Biochemist: The target is bacterial large ribosomal subunit protein uL24: MKQFRIHKDDKVMVIAGKDKGKIGKVLKILRNKDRILVEKVNVAKRHVRPNPYRQQPGGIIEKEMPLHVSNVMVVCDACAKPTKVGYRYTEDGKKVRFCKKCNEIID

The starting minibinder is: GEEEEDAEPTEEMRRGLDALYDLDDDEAFRRIIAAADREVYGGEEEEEDEERIEAKQRRNARAQYRYFLAWLAAQ

Predicted complex (target, then binder):
Amino acid sequence: MKQFRIHKDDKVMVIAGKDKGKIGKVLKILRNKDRILVEKVNVAKRHVRPNPYRQQPGGIIEKEMPLHVSNVMVVCDACAKPTKVGYRYTEDGKKVRFCKKCNEIID
Amino acid sequence: GEEEEDAEPTEEMRRGLDALYDLDDDEAFRRIIAAADREVYGGEEEEEDEERIEAKQRRNARAQYRYFLAWLAAQ
């Protein structure tokens, strides 16, 4: 089974696409689809059809869409930089994530 | 379609992308990410519906995988 390097409530930065450079908090993990929901990131425009019956012209509404995990990197709080996540064991033998740039434990 | 541009990644591709994110060579990693981003998103930004946005995400993931495989072959 694939273990996600990204957890709920992580701070992540978008590294590809129109939202590249944006930072947000992970709201939800969609493990079966390799996607995450990130607060205020990957906002899609949905075309609402005109409703002539009510004289509604239609328009575009904005909605956060799932973002593929390949498009983001975890942001290390210590570095304030996007980083790759490594794994190591503490002195207690507990497996933890760490920032590969500064070696601080992320969780 | 058989090449399934909208399809979920194959298990092989998912493993490859995981290996890319474990790559110790930070410069190679950034170059691979940037190459895929340029290929998929490098044109003029066109606002699209949800389906087009998701399709570009899948294309980007596939491009990352392809550039990663090319980098591996050149080692």
């Amino acid at each position: 089974m694939k273990q996600f390097r990204i957890h709920k409530d992580d701070k992540v930065m978008v590294i590809a696409g129109k939202d590249k450079g944006k930072i947000g908090k992970v709201l939800k993990i969609l493990r079966n689809k390799d996607r995450i929901l990130v607060e205020k990131v990957n906002v899609a425009k949905r075309h609402v059809r005109p409703n002539p019956y009510r004289q509604q012209p239609g328009g575009i509404i904005e909605k956060e869409m799932p973002l593929h995990v390949s498009n983001v990197m975890v942001v290390c709080d210590a570095c304030a930089k996007p980083t790759k996540v490594g794994y190591r064991y503490t002195e207690d033998g507990k497996k933890v994530r760490f920032c590969k740039k500064c070696n601080e434990i992320i969780d | 379609g058989e090449e399934e541009e909208d399809a979920e990644p194959t298990e092989e591709m998912r493993r490859g992308l995981d290996a890319l994110y474990d790559l110790d060579d930070d410069e190679a990693f950034r170059r691979i990410i940037a190459a895929a981003d340029r290929e998929v998103y490098g044109g003029e930004e066109e606002e699209e519906d949800e389906e087009r946005i998701e399709a570009k995400q899948r294309r980007n993931a596939r491009a990352q995988y392809r550039y990663f495989l090319a980098w591996l072959a050149a080692q």

Structural biologist: Nothing here is measured; every structure and every change in binding is a model's prediction.

Biochemist: Up, down, or flat: how does Gln64Arg in the binder affect binding?

Structural biologist: Down, in the prediction, so the starting design remains our baseline. Gln64, on helix 3, hydrogen-bonds to the backbone of target Ser70. Arginine keeps that bond and adds others to target Ser70 and Asn71, so the contacts don't explain the loss.

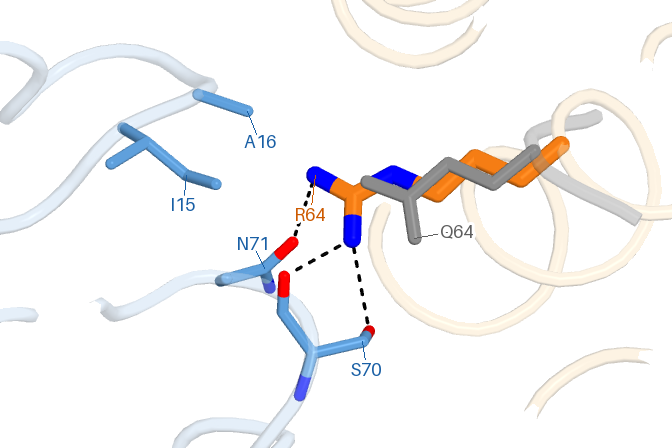
Gln64Arg beside target Ser70 and Asn71, with the old side chain gray, the new one orange and target residues blue. The close-ups each come from a single predicted structure, whose polar contacts are dashed; the discussion ignores those that don't recur across predictions.

Biochemist: Would Leu20Phe + Glu50Asp + Gln57Asn + Gln75Arg be a gain or a loss?

Structural biologist: A large predicted loss, with no reliable placement of the binder. In the baseline, binder Glu50 forms a salt bridge with target Arg46, and binder Gln57 hydrogen-bonds to the target backbone at Pro66 and His68. Shorter side chains may fall short of those partners, but no swap is isolated.

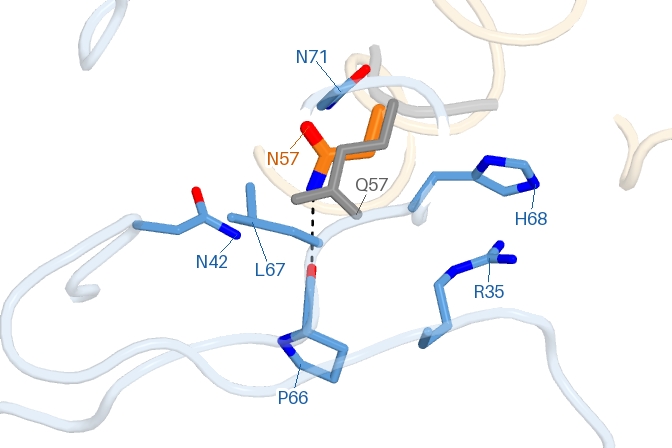
Gln57Asn near target Pro66, Leu67 and His68.

Biochemist: Suppose Pro9Glu + Asp18Phe + Glu45Phe were present. Would this be a poorer binder?

Structural biologist: No, it is predicted to be about as good, and the baseline stands. On helix 1, Phe18 trades a salt bridge with target Lys2 for packing against Lys2, Gln3 and Phe4, perhaps an even exchange. The other two new residues, both in loops, make no lasting contact.

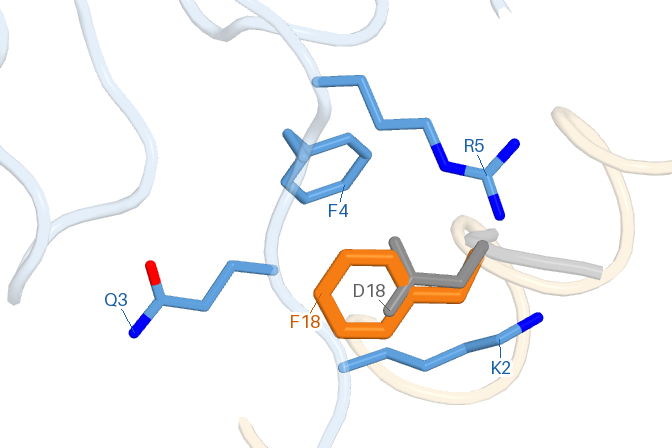
Asp18Phe beside target Lys2, Gln3 and Phe4.

Biochemist: What would you expect from Leu23Tyr + Asp37Thr + Gln64Ser?

Structural biologist: Expect weaker binding, likely. Asp37, on helix 2, hydrogen-bonds to the backbone of target Gly17 and pairs with target Lys20; threonine does neither. Binder Ser64 loses hold of target Ser70, while position 23 keeps its backbone bond to target Lys84. The missing polar contacts are plausible causes.

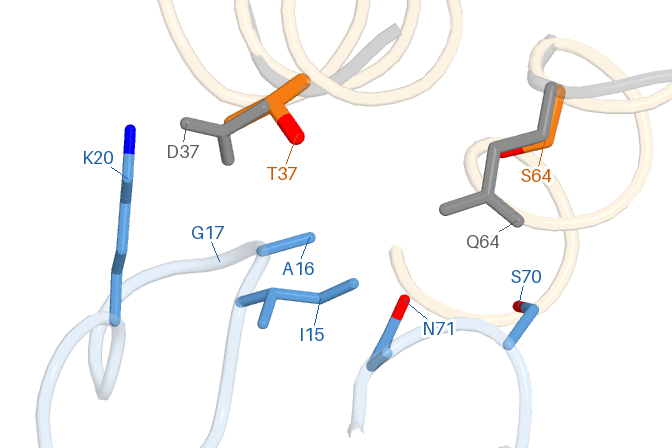
Asp37Thr + Gln64Ser near target Gly17, Lys20 and Ser70.

Biochemist: With Glu5Asp + Glu48Asp + Asn60Leu + Gln64Lys, is binding tightened or loosened?

Structural biologist: Tightened, according to the model, and this becomes the baseline. Asp48, in a binder loop, gains a backbone-to-backbone hydrogen bond with target Lys45. On helix 3, Leu60 gives up a bond to target Asn71 to rest against target Ala16, while Lys64 bonds to the target's Ser70 and Asn71. Binder Asp5 has no steady partner. The credit can't be apportioned.

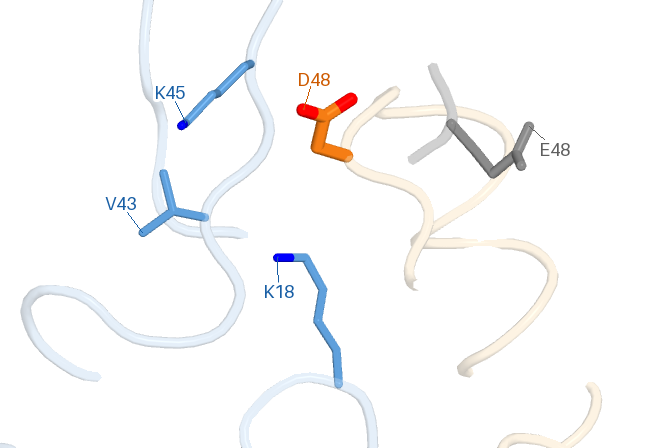
Glu48Asp near target Lys18 and Lys45, with the old binder superimposed on the new pose.

Biochemist: Say what Asp18Ser + Tyr21Glu does to the interaction.

Structural biologist: It tightens the modelled interaction, and both helix 1 swaps carry forward. Binder Ser18 removes a negative charge near target Asp34, possibly easing repulsion, and hydrogen-bonds to target Lys2. Binder Glu21 loses the ring's packing against target Arg5 but bonds to the backbone of target Ser70. Either swap could be responsible.

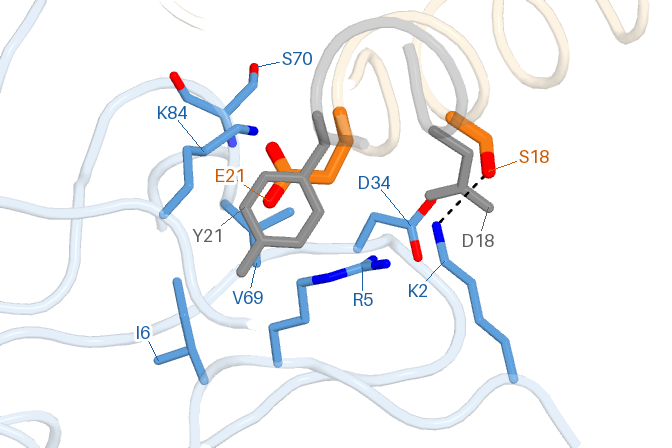
Asp18Ser + Tyr21Glu among target Lys2, Arg5, Asp34 and Ser70.

Biochemist: Does Asp37Trp + Glu50Leu + Lys64His send binding up or down, or leave it flat?

Structural biologist: Far down in the prediction, which yields no trustworthy complex. Tryptophan cannot replace binder Asp37's salt bridge to target Lys20, and histidine may not reach target Ser70 and Asn71 as lysine does. Both explanations are inferred from the old contacts.

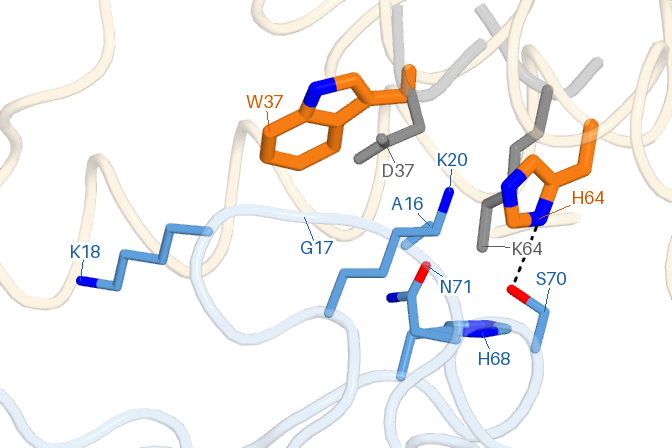
Asp37Trp + Lys64His near target Lys20, Ser70 and Asn71.

Biochemist: Is Met13Glu + Glu21Tyr + Ile53Leu a gain or a loss?

Structural biologist: A large computed loss. Binder Tyr21 lies against target Arg5, but the bonds to target Ser70 and Lys84 from that position disappear. On helix 3, Leu53 still touches target Lys18 and Ala44 but misses Met65, so branching may matter. Binder position 13 has no stable contact either way.

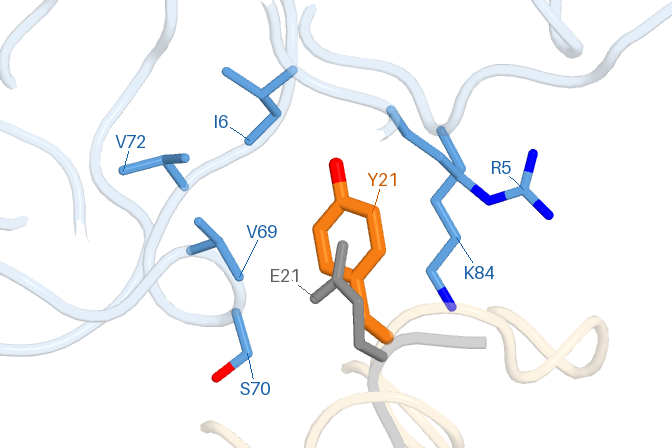
Glu21Tyr near target Arg5, Ser70 and Lys84.

Biochemist: Suppose the binder carried Asp37Ser + Asp48Tyr + Glu50Leu + Gln57Thr. Would it be poorer?

Structural biologist: Yes, far poorer by prediction, with no convincing docked arrangement. Three acidic side chains vanish from a binder facing a lysine-rich surface, including the partner of target Lys20. Lost charge complementarity is a reasonable guess.

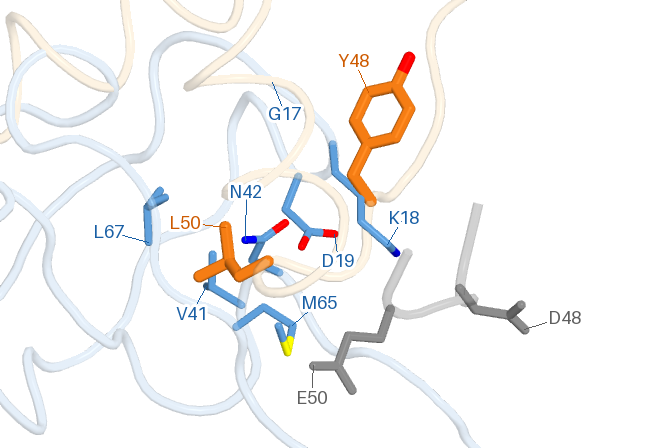
Asp48Tyr + Glu50Leu near target Lys18 and Met65, with the variant overlaid on the baseline pose.

Biochemist: What should I expect from Ile53Met alone?

Structural biologist: Expect much weaker binding. Methionine keeps the contacts with target Ala44 and Met65 and adds Asn42 and Val43, but leaves Lys18. Binder Ser18 also loses its bond to target Lys2. The site seems to prefer compact, beta-branched isoleucine to a flexible chain.

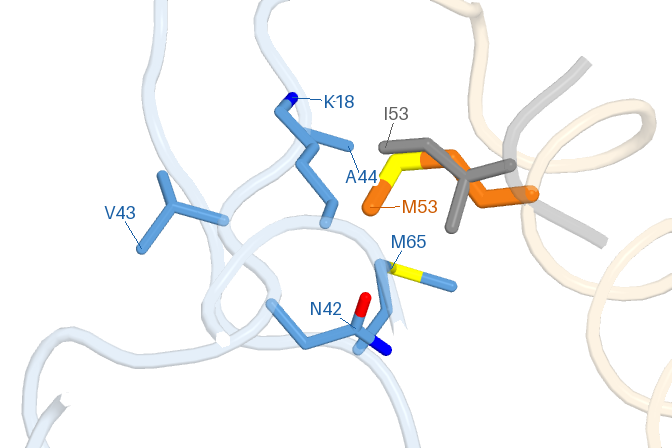
Ile53Met among target Lys18, Ala44 and Met65.

Biochemist: Does Asp37Phe tighten or loosen binding?

Structural biologist: It loosens it sharply in the model, leaving the binder's placement uncertain. This round isolates binder Asp37. A bulky, nonpolar ring can neither hydrogen-bond to target Gly17 nor pair with target Lys20, which probably accounts for the drop.

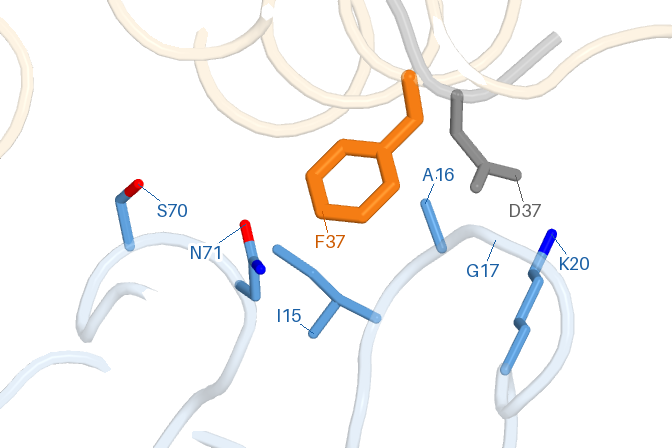
Asp37Phe beside target Ala16, Gly17 and Lys20.

Biochemist: Tell me what Lys64Met does to the interaction.

Structural biologist: It greatly loosens the predicted interaction. Methionine touches target Ser70 but lacks the amino group that bonds to target Ser70 and Asn71. Contacts shift elsewhere too, but this spot appears to need a polar tip, though arginine suggests that alone isn't enough.

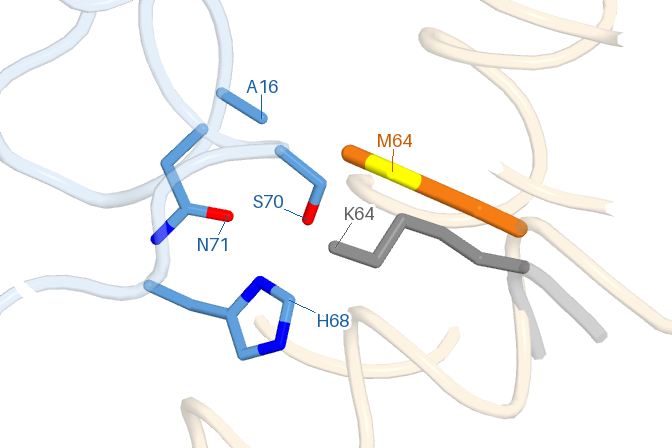
Lys64Met beside target Ser70 and Asn71.

Biochemist: Up, down, or flat for Asp22Met?

Structural biologist: Up, as computed, and it joins the baseline. This helix 1 position exchanges a salt bridge with target Arg5 for packing against it, and binder Phe29 gains contact with target Met73. Arginine's long side chain offers a packing surface, which may be worth more than an ion pair competing with water.

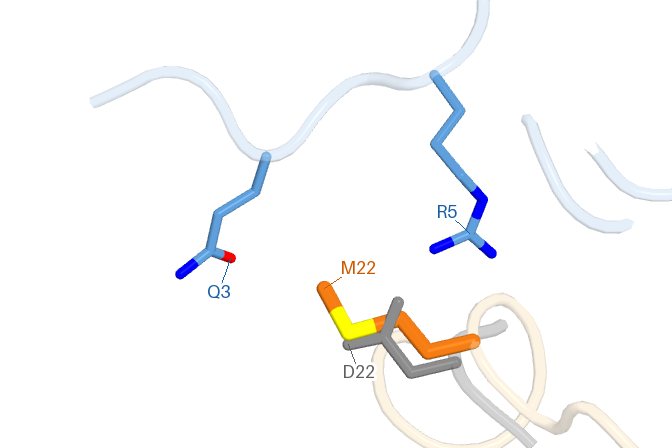
Asp22Met beside target Gln3 and Arg5.

Biochemist: Would Asp37Asn + Tyr41Phe + Glu54Asp be a gain or a loss?

Structural biologist: A heavy predicted loss. Binder Asn37 keeps the bond to target Gly17 and adds one to Asn71, but, being neutral, forfeits the salt bridge to target Lys20. Binder Phe41 comes away from target Gly17 and Lys18, and binder Asp54 from target Met65. All three may contribute.

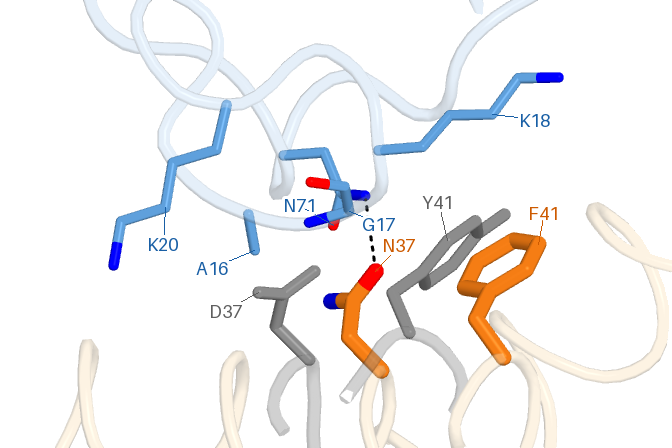
Asp37Asn + Tyr41Phe near target Gly17, Lys18 and Lys20.

Biochemist: Suppose Glu21Tyr + Met22Trp + Ile33Leu were present. Would binding suffer?

Structural biologist: No, it is modelled as about equal, so the baseline stays. Binder Tyr21 bonds to the target backbone at Arg5 and Ile6, binder Trp22 covers target Gln3 and Arg5, and binder Leu33 touches target Ala16 as well as Ile15. The contacts don't reveal why these additions bring no gain.

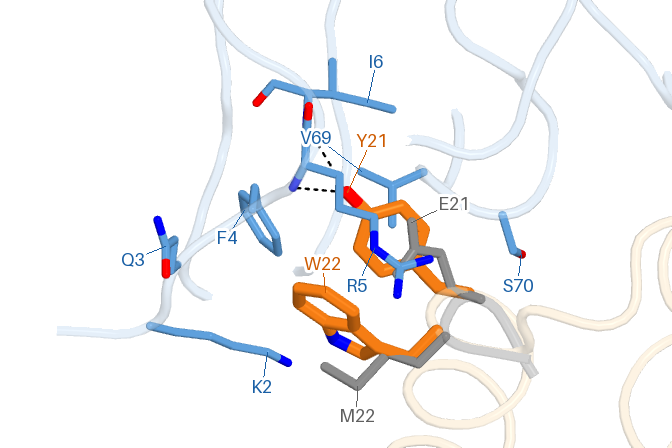
Glu21Tyr + Met22Trp near target Gln3, Arg5 and Ile6.

Biochemist: What would you expect with Arg30Phe?

Structural biologist: Expect weaker binding, likely. On helix 2, phenylalanine keeps the packing against target Met73 and removes a positive charge near target Lys101, but loses arginine's hydrogen bond to the backbone of target Pro82. Binder Phe29 also slips off target Met73. Those losses may outweigh any relief from repulsion.

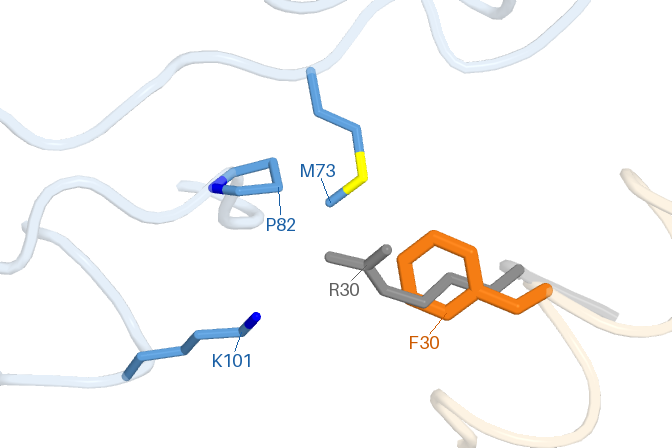
Arg30Phe among target Met73, Pro82 and Lys101.

Biochemist: With Phe29Arg + Asp37Glu + Asp48Glu + Leu60Val, is binding tightened or loosened?

Structural biologist: Greatly loosened in the model, which finds no dependable pose. Binder Phe29, on helix 2, sits against target Ile15, Met73 and Lys84, so arginine would bring a charge to a largely nonpolar patch beside a lysine. Binder Glu37 keeps its charge but may be too long. No single swap can take the blame.

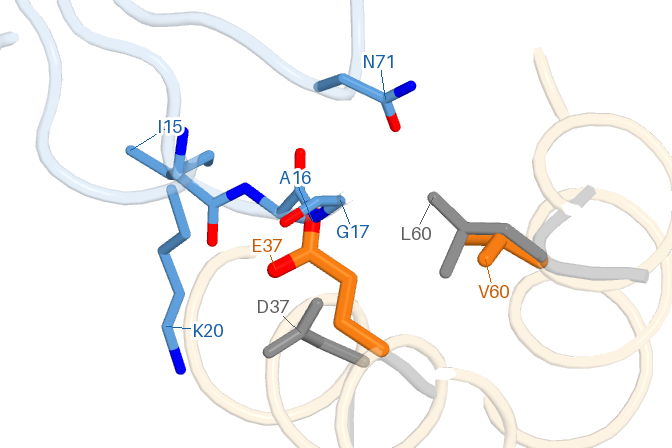
Asp37Glu + Leu60Val near target Ala16, Gly17 and Lys20, with the variant overlaid on the baseline pose.

Biochemist: Say what Met22Glu does to the interaction.

Structural biologist: It loosens it, the prediction suggests. The salt bridge to target Arg5 returns in place of packing, while binder Glu54 loses its bridge to target Arg35. Both acidic residues trail methionine here, supporting the idea that packing suits this position better.

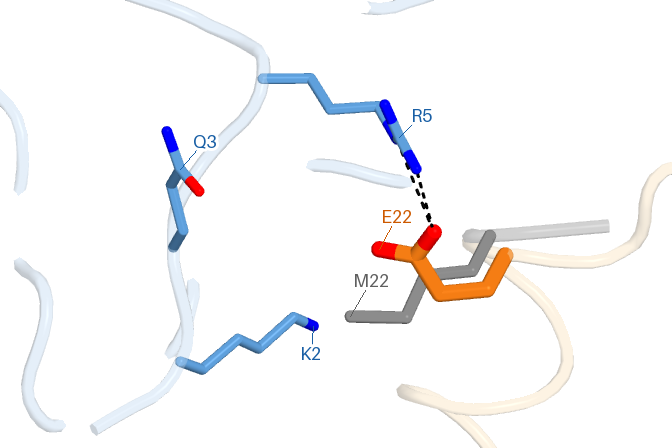
Met22Glu beside target Gln3 and Arg5.

Biochemist: Up, down, or flat for Glu21Tyr + Asp26Ala + Gln57Asp?

Structural biologist: Up, by prediction, and all three swaps are kept. Binder Tyr21 retains its contacts with target Val69, Ser70 and Lys84, reaches target Met1 and bonds to the backbone of target Arg5. Binder Asp57 leaves target Leu67 and Asn71 to take over binder Glu54's salt bridge with target Arg35. Binder Ala26 only grazes target Lys84. Tyr21 also appeared in losing and neutral rounds, so its value may depend on the accompanying swaps.

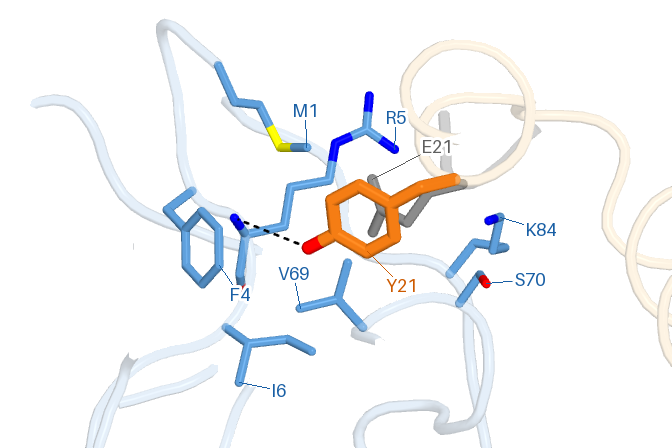
Glu21Tyr among target Met1, Arg5, Val69, Ser70 and Lys84.

Biochemist: Which design is best overall?

Structural biologist: That last one, predicted to bind far better than the start, with a confidently modelled interface: GEEEDDAEPTEEMRRGLSALYMLDDAEAFRRIIAAADREVYGGEEEEDDEERIEAKDRRLARAKYRYFLAWLAAQ

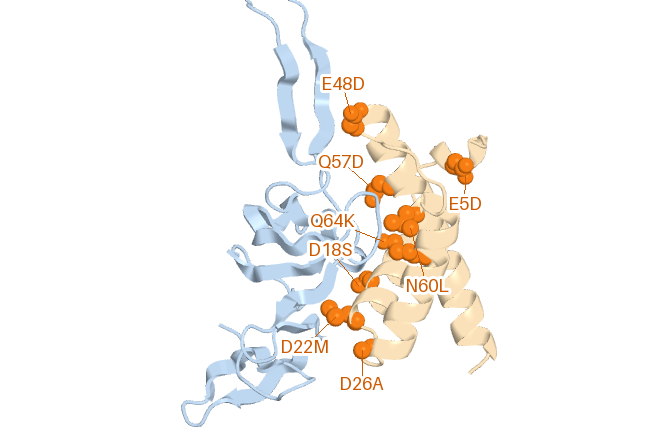
The final complex, with the target pale blue, the binder pale orange and side chains that differ from the start as orange spheres.

Biochemist: What does this target want from a binder?

Structural biologist: The predictions most clearly favor three binder anchors: short, acidic Asp37 at target Gly17 and Lys20; beta-branched Ile53 against target Lys18, Ala44 and Met65; and Lys64 bonding to target Ser70 and Asn71. They also prefer binder Met22 packed along target Arg5, and binder Arg30 over phenylalanine. In the final model, binder Tyr21 and Phe29 supply aromatic packing, while binder Asp24, Glu50 and Asp57 meet the target's positive charges. The predictions argue against an acid at binder position 22, methionine at 53 or 64, and above all replacing Asp37, since every round that changed it fared worse.